Q: The target is the bacteriophage CI repressor N-terminal domain-containing protein from Desulfolithobacter dissulfuricans.

Target sequence: MTFEKIWERIKNETKINNFTELARVAKTTHQYVSRKKKANDFPIKWAYLVAKKYGLSTEWILTGKGPKRLDQQTTRESYENEFLELVDEWLTELTRKEPRRAEWFRYQFEDSFPGFKEWMKRREAQGQGEGDTNRNVA

Starting minibinder: SEDEEESEELIELADEIFGRILDILASMIEAVEEAIEEGPSEELEAELARLRAKQRAAINAFVSFLESQ

Structure prediction before any mutation:
């Protein structure tokens, strides 16, 4: 998915027509929007804020798939722990089915977040471990 | 306050991590879609359905996290 595809869906379904208006809805600056466009990266938070304002599905804005309107979306509940469990479950399955892609993913993740490995060790020692990466030892 | 600053830093970090995960999922979905075009199979269709379900669940879970902030 590219920034341009998400941006086109937003322009077609909302009154947002320029980056100044997008920045206002996203609670950020025009400069930061321009940076993300150059990086070909559309933050999930921005898609959520646009979707919420205009009654659209965040999934549809991000992917072009699923129902376009919010009232056709699956009921949401708190997913704080489920979010981390989904990531772990998916990585476990990937390791079994496509070990080369799992190694690539681990490398990307550890390169970006070296404290994750320490957090995982803490979690195994206690059987549970959610929290800030900077505070998972306390 | 320090609590608000830590919460905002956590959200930014989670968005970056999750964004990378969604990019990987999107790449895997595209690869399976290309493989289906070359030769459909029940295994490939099942894999696509599982990847799409994980993508949807992950997006909804992160949205719920944002709403809890």
């Amino acid at each position: 998915m590219t920034f341009e595809k998400i941006w086109e869906r937003i322009k077609n379904e909302t009154k947002i027509n320029n980056f100044t208006e997008l920045a206002r809805v996203a609670k950020t600056t025009h400069q930061y929007v321009s940076r993300k466009k150059k990086a070909n990266d559309f933050p999930i938070k921005w898609a959520y804020l646009v979707a919420k304002k205009y009654g659209l599905s965040t999934e549809w804005i991000l992917t072009g798939k699923g129902p376009k309107r919010l009232d056709q979306q699956t009921t949401r509940e708190s997913y704080e722990n489920e979010f981390l469990e989904l990531v772990d479950e998916w990585l476990t399955e990937l390791t079994r089915k496509e070990p080369r892609r799992a190694e690539w993913f681990r490398y990307q993740f550890e390169d970006s977040f070296p404290g994750f490995k320490e957090w995982m060790k803490r979690r195994e020692a206690q059987g549970q471990g959610e929290g800030d990466t900077n505070r998972n030892v306390a | 306050s320090e609590d608000e600053e830590e919460s905002e830093e956590l959200i930014e970090l989670a968005d970056e991590i999750f964004g990378r995960i969604l990019d990987i999922l999107a790449s895997m979905i595209e690869a399976v879609e290309e493989a289906i075009e070359e030769g459909p199979s029940e295994e490939l269709e099942a894999e696509l359905a599982r990847l799409r379900a994980k993508q949807r669940a992950a997006i909804n879970a992160f949205v719920s996290f944002l709403e809890s902030q």

A: Every structure described here is computed, and every gain, loss or tie is an estimate rather than a measurement.

Q: What does the first round, binder Val63 to Ile, do?

A: It scores about level with the start, which remains the parent sequence. The replacement adds a little hydrophobic bulk to helix 2, but neither version docks reliably enough to compare contacts.

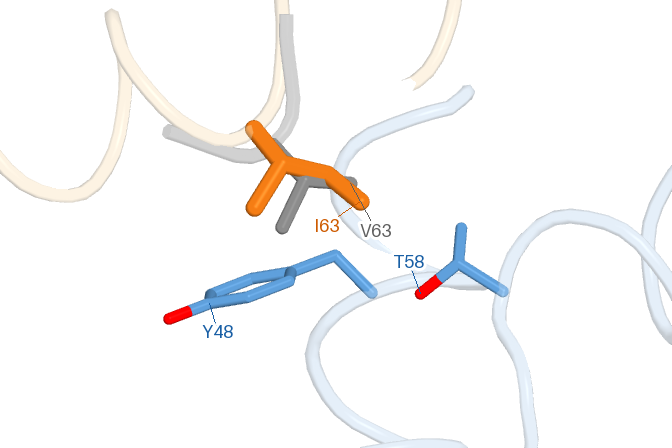
Val63 to Ile near target Tyr48 and Thr58, with the old side chain overlaid in gray, the new in orange and target residues in blue. The close-ups each come from a single predicted structure, whose polar contacts are dashed; the description keeps to bonds found in a majority of the models.

Q: What about Arg20 to Leu, Leu22 to Trp and Ile59 to Asp?

A: The modelled interaction gets weaker, and the parent sequence stays. Helix 1 becomes greasier and helix 2 gains a charge, but with both placements uncertain, contacts offer no explanation.

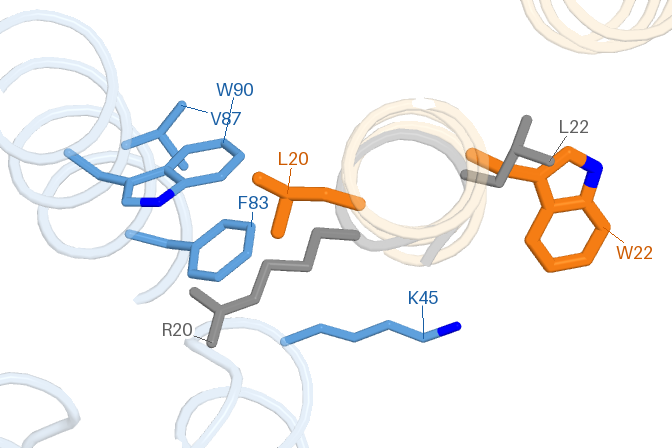
Arg20 to Leu and Leu22 to Trp, overlaid near target Lys45, Phe83, Val87 and Trp90.

Q: And Asp15 to Met, Arg52 to Asp and Ala58 to Met?

A: This scores below the parent sequence and is dropped. Helix 1 loses an acid, while helix 2 has a charge reversed and a small side chain enlarged. Docking remains unresolved, leaving the cause open.

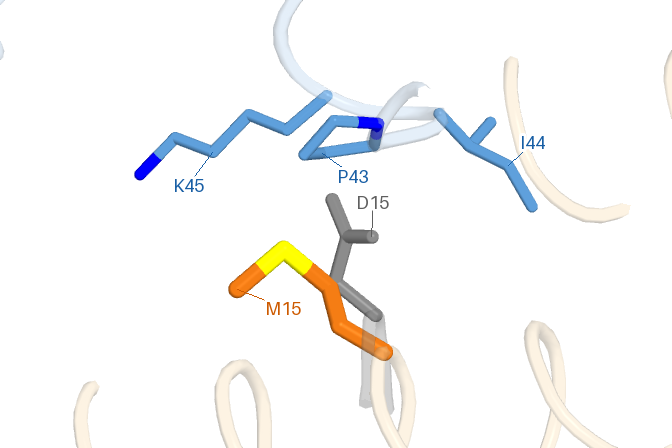
Asp15 to Met near target Pro43, Ile44 and Lys45.

Q: How do Pro40 to Gly and Leu48 to Tyr fare?

A: The binder is more likely to bind, by the model, and both are kept. It now has a credible placement. Gly40, in the connecting loop, makes no lasting contact, and binder Tyr48, in helix 2, grazes target Lys65. A more flexible loop or the new aromatic ring could be responsible.

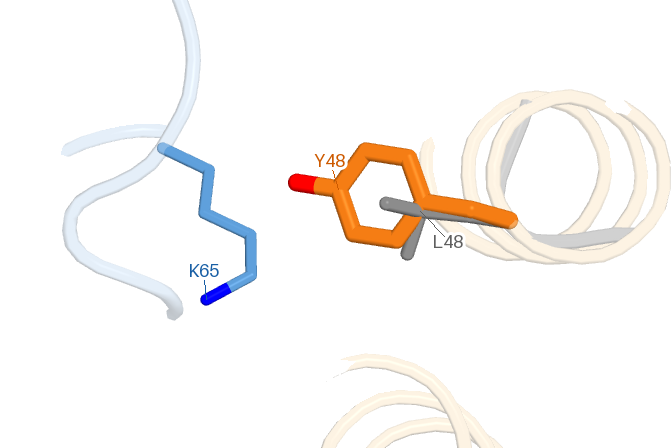
Binder Leu48 to Tyr, overlaid near target Lys65.

Q: What follows from Glu9 to Arg and Gly19 to Asp?

A: The modelled interaction gets much weaker, so neither is kept. Both lie in helix 1, where Glu9 has no steady partner and Gly19 brushes target Ile44. The variant loses its defined placement, perhaps because aspartate brings bulk and charge beside a hydrophobic residue, though the charge reversal may also matter.

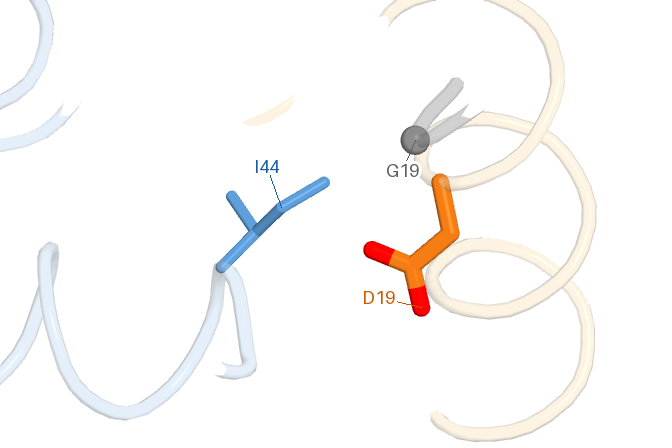
Gly19 to Asp near target Ile44.

Q: What happens with Asn60 to Arg and Gln69 to Asp?

A: The pair scores below the parent sequence and is discarded. Asn60, in helix 2, lightly touches target Arg76, while the terminal Gln69 has no steady contact. Docking becomes uncertain, possibly because the new arginine repels the target's.

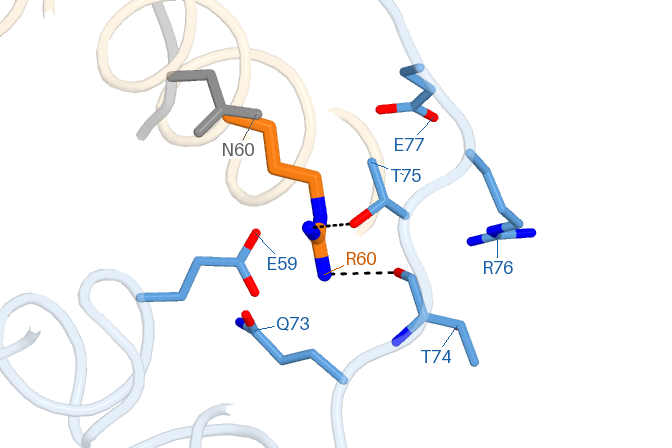
Asn60 to Arg near target Glu59 and Gln73 through Glu77.

Q: What of Ile21 to Tyr, Arg52 to Glu, Arg56 to Leu and Val63 to Met?

A: Binding is far less likely, by the model, and the parent sequence stands. In helix 2, Arg52 forms a salt bridge with target Glu59 and rests against target Lys65. Arg56 also lies against Glu59, and Val63 against target Tyr48 and Thr58. Ile21, in helix 1, skims target Leu86 and Val87. The variant has no dependable placement. Trading two positive charges near Glu59 for an acid and a hydrophobe is a plausible cause.

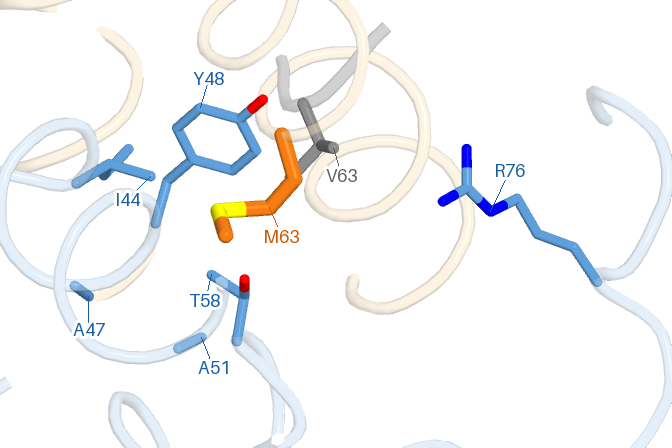
Val63 to Met, overlaid on the earlier pose near target Ile44, Tyr48 and Thr58.

Q: How about Phe18 to Tyr with Val63 to Ile?

A: The modelled interaction gets stronger, and both join the parent sequence. The binder shifts: position 18, in helix 1, leaves target Phe83 and grazes target Ile44, while Ile63 still sits against target Tyr48 and Thr58. Binder Ala61 also leaves Phe83, and binder Glu67 gains a hydrogen bond to Tyr48, which may help. Ile63 alone made no clear difference earlier, but in another background, so the credit cannot be divided.

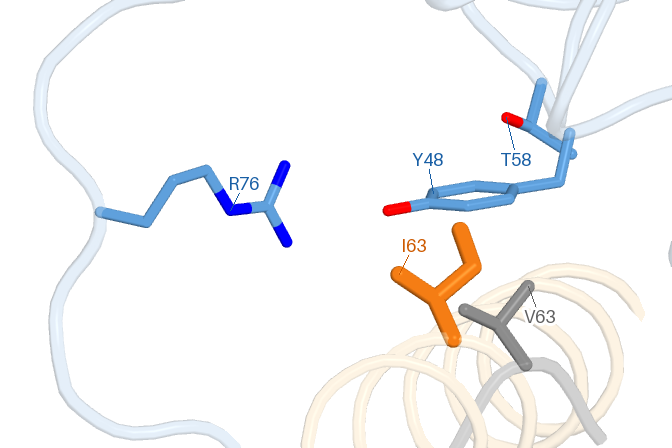
Val63 to Ile near target Tyr48, Thr58 and Arg76.

Q: And Glu33 to Pro, Lys54 to Arg and Ala57 to Leu?

A: These score below the parent sequence and are left behind. The binder moves, position 33 loses its salt bridge to target Lys65, and position 57 loses contact with target Asn81. Position 54 has no steady partner either way. Proline removes a charge and may also distort helix 1.

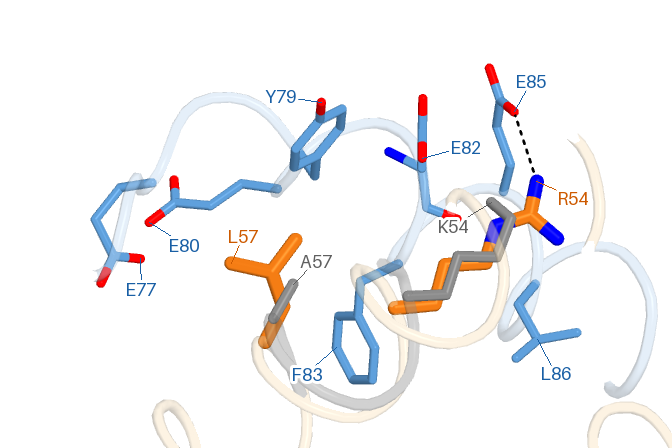
Lys54 to Arg and Ala57 to Leu near target Tyr79, Glu82 and Phe83.

Q: What comes of Glu12 to Asn, Leu13 to Phe, Asp15 to Thr and Arg56 to Lys?

A: The modelled interaction gets far weaker, and none is retained. Asp15 nestles against target Pro43 and Ile44 and hydrogen-bonds to the backbone of Ile44 and Lys45; Thr15 only leans on Lys45. Lys56 still meets target Glu59, and Asn12 brushes Lys45.

In the shifted complex, Phe13 reaches target Trp104, Phe105 and Gln108, while binder Ile17, Ala57 and Phe62 gain target Trp90, Tyr79 and Lys45, respectively. The extra packing may not make up for the lost backbone bonds, which a carboxylate is well suited to accept.

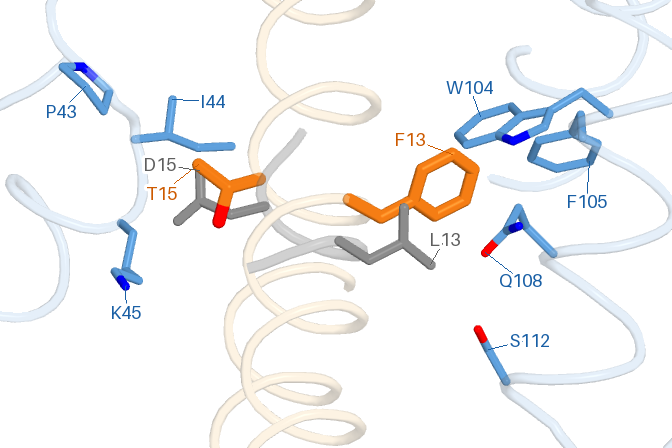
Asp15 to Thr and Leu13 to Phe near target Pro43, Ile44, Lys45, Trp104 and Phe105.

Q: What does Ile29 to Arg do?

A: It scores far below the parent sequence, so isoleucine stays. Ile29, in helix 1, only just reaches target Lys65, yet with arginine the docking is unreliable. Repulsion from that lysine, or poorer packing between the binder's helices, could explain it.

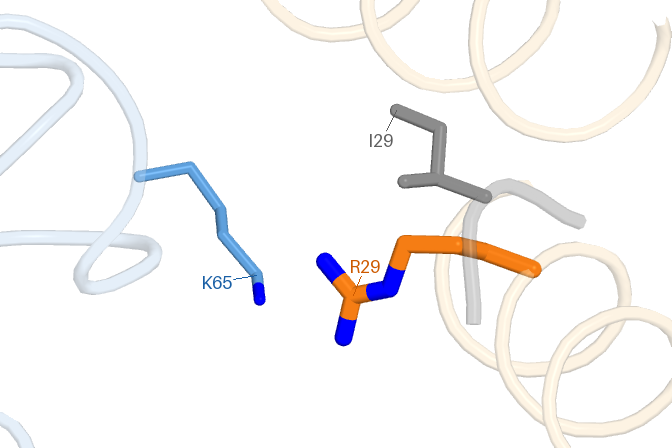
Ile29 to Arg near target Lys65.

Q: And Asp23 to Asn?

A: By the model, binding becomes more likely, and Asn23 is carried forward. Asp23, in helix 1, hydrogen-bonds to the backbone of target Met1, whereas Asn23 has no steady contact in this shifted complex. The contacts do not explain the gain, though a neutral amide may cost less to hold near the interface.

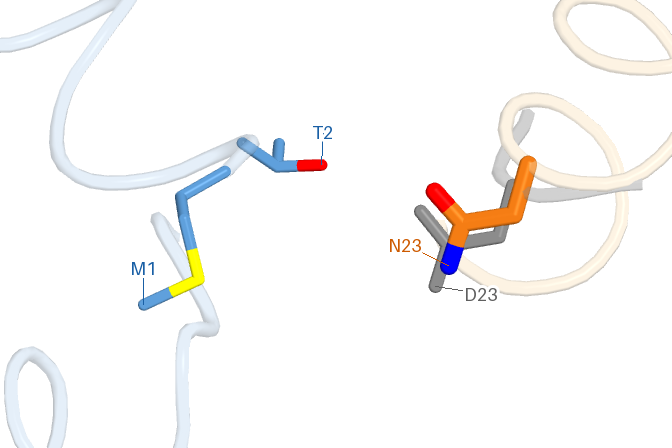
Asp23 to Asn near target Met1 and Thr2.

Q: What about Asp15 to Tyr, Glu33 to Asp and Arg56 to Asn?

A: The modelled interaction gets much weaker, leaving the parent sequence unchanged. The variant no longer docks convincingly. Tyrosine probably cannot reproduce Asp15's bonds to the target backbone, the shorter Asp33 may miss target Lys65, and Asn56 offers no charge to target Glu59.

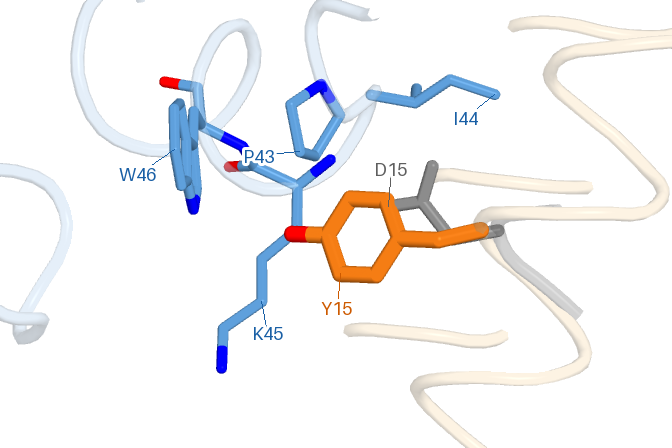
Asp15 to Tyr, overlaid on the earlier pose near target Pro43, Ile44, Lys45 and Trp46.

Q: How do Glu34 to Arg, Glu38 to Ala and Ala46 to Arg compare?

A: They score about the same as the parent sequence, which stays. None of these helical positions steadily touches the target before or after, which may be why so large a change in charge is tolerated.

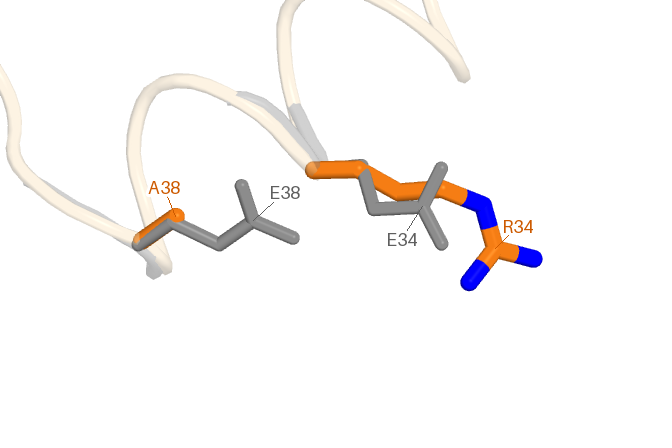
Glu34 to Arg and Glu38 to Ala, overlaid, with no target residue near enough to draw.

Q: What happens with Glu9 to Ala, Leu13 to Glu, Glu16 to Gly and Lys54 to Gln?

A: This set scores above the parent sequence and replaces it. Neither old nor new residues hold a target contact, so any benefit is presumably indirect, perhaps through surface charge or the loss of an exposed leucine from helix 1.

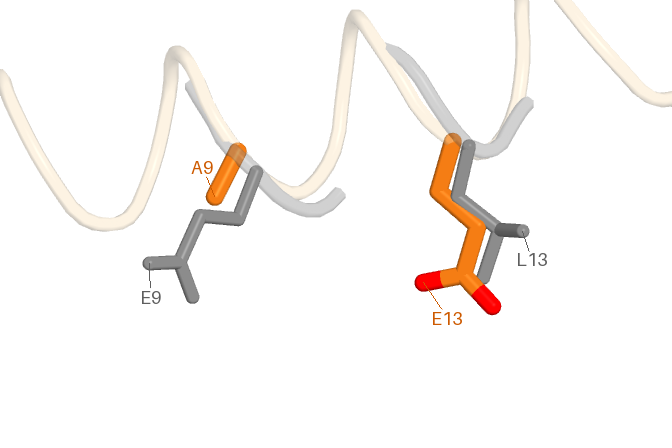
Leu13 to Glu and Glu9 to Ala, with no target residue near enough to draw.

Q: And Leu66 to Trp with Glu67 to Val?

A: The design is much less likely to bind, by the model, and both are rejected. At the end of helix 2, Trp66 keeps leucine's contacts with target Lys45 and Tyr48 and adds Leu49. Val67, however, loses the hydrogen bond to Tyr48 and hardly reaches it. The binder shifts, and either that loss or tryptophan's bulk could be to blame.

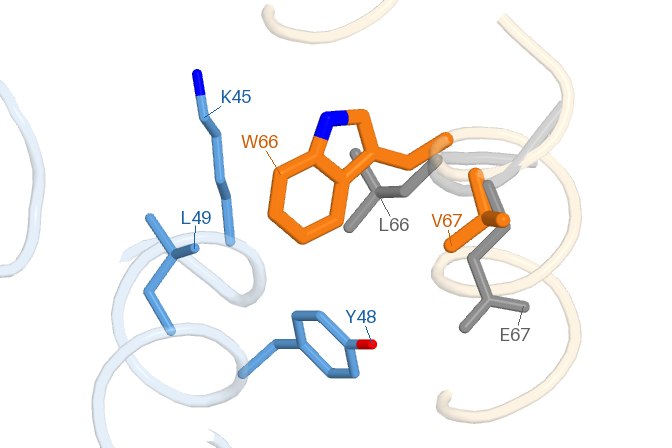
Leu66 to Trp and Glu67 to Val, overlaid near target Lys45, Tyr48 and Leu49.

Q: What of Ser7 to Arg, Ala14 to Glu and Met28 to Gln?

A: The modelled interaction gets stronger, and all three are adopted. These helix 1 positions have no lasting target contact in either version, so the interface gives no direct explanation.

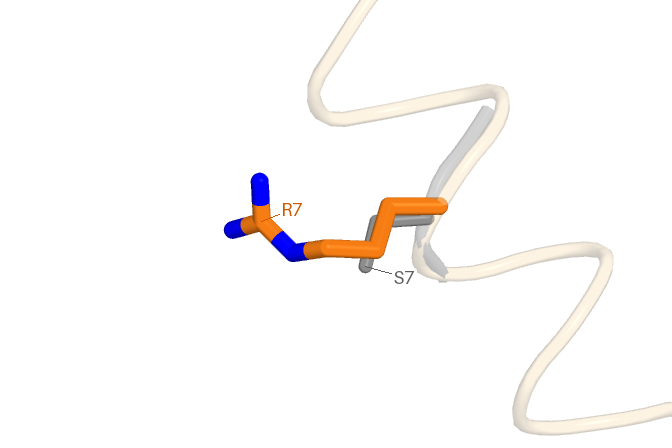
Ser7 to Arg, with no target residue near enough to draw.

Q: Which design is best overall?

A: The one from that round, which scores far above the start and has a confidently predicted interface. It combines the replacements from rounds 4, 8, 12, 15 and 17.

Final sequence: SEDEEEREALIEEEDGIYGRILNILASQIEAVEEAIEEGGSEELEAEYARLRAQQRAAINAFISFLESQ

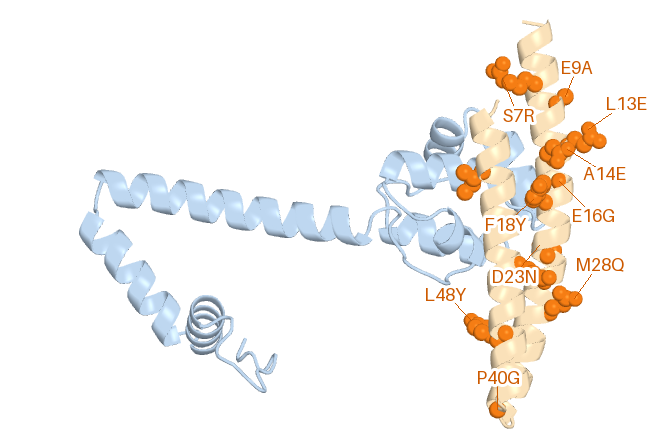
The final complex, with the target pale blue, the binder pale orange and side chains that differ from the start as orange spheres.

Q: What does this target want from a binder?

A: The predictions favor a hydrophobic face edged with polar partners. Binder Leu22 and Phe62 cover target Ile44, Ile59 lies against target Glu59 and Leu62, and Ile63 and Leu66 meet target Tyr48. Binder Gln55 rests on target Thr63.

Around that face, they favor aspartate at binder position 15 for the backbone of target Ile44 and Lys45, and arginines at 52 and 56 beside target Glu59. Binder glutamates at 8 and 33 form salt bridges with target Lys45 and Lys65, while those at 12 and 67 hydrogen-bond to target Tyr32 and Tyr48. Binder Asn23, the only isolated gain, bonds to the target's Met1 backbone in the final complex.

The predictions disfavor arginine at binder position 29. Less certainly, because these replacements come in groups, they argue against aspartate at 19, giving up Asp15, Glu33, Arg52, Arg56 or Glu67, and seeking extra aromatic contact at the expense of those polar partners.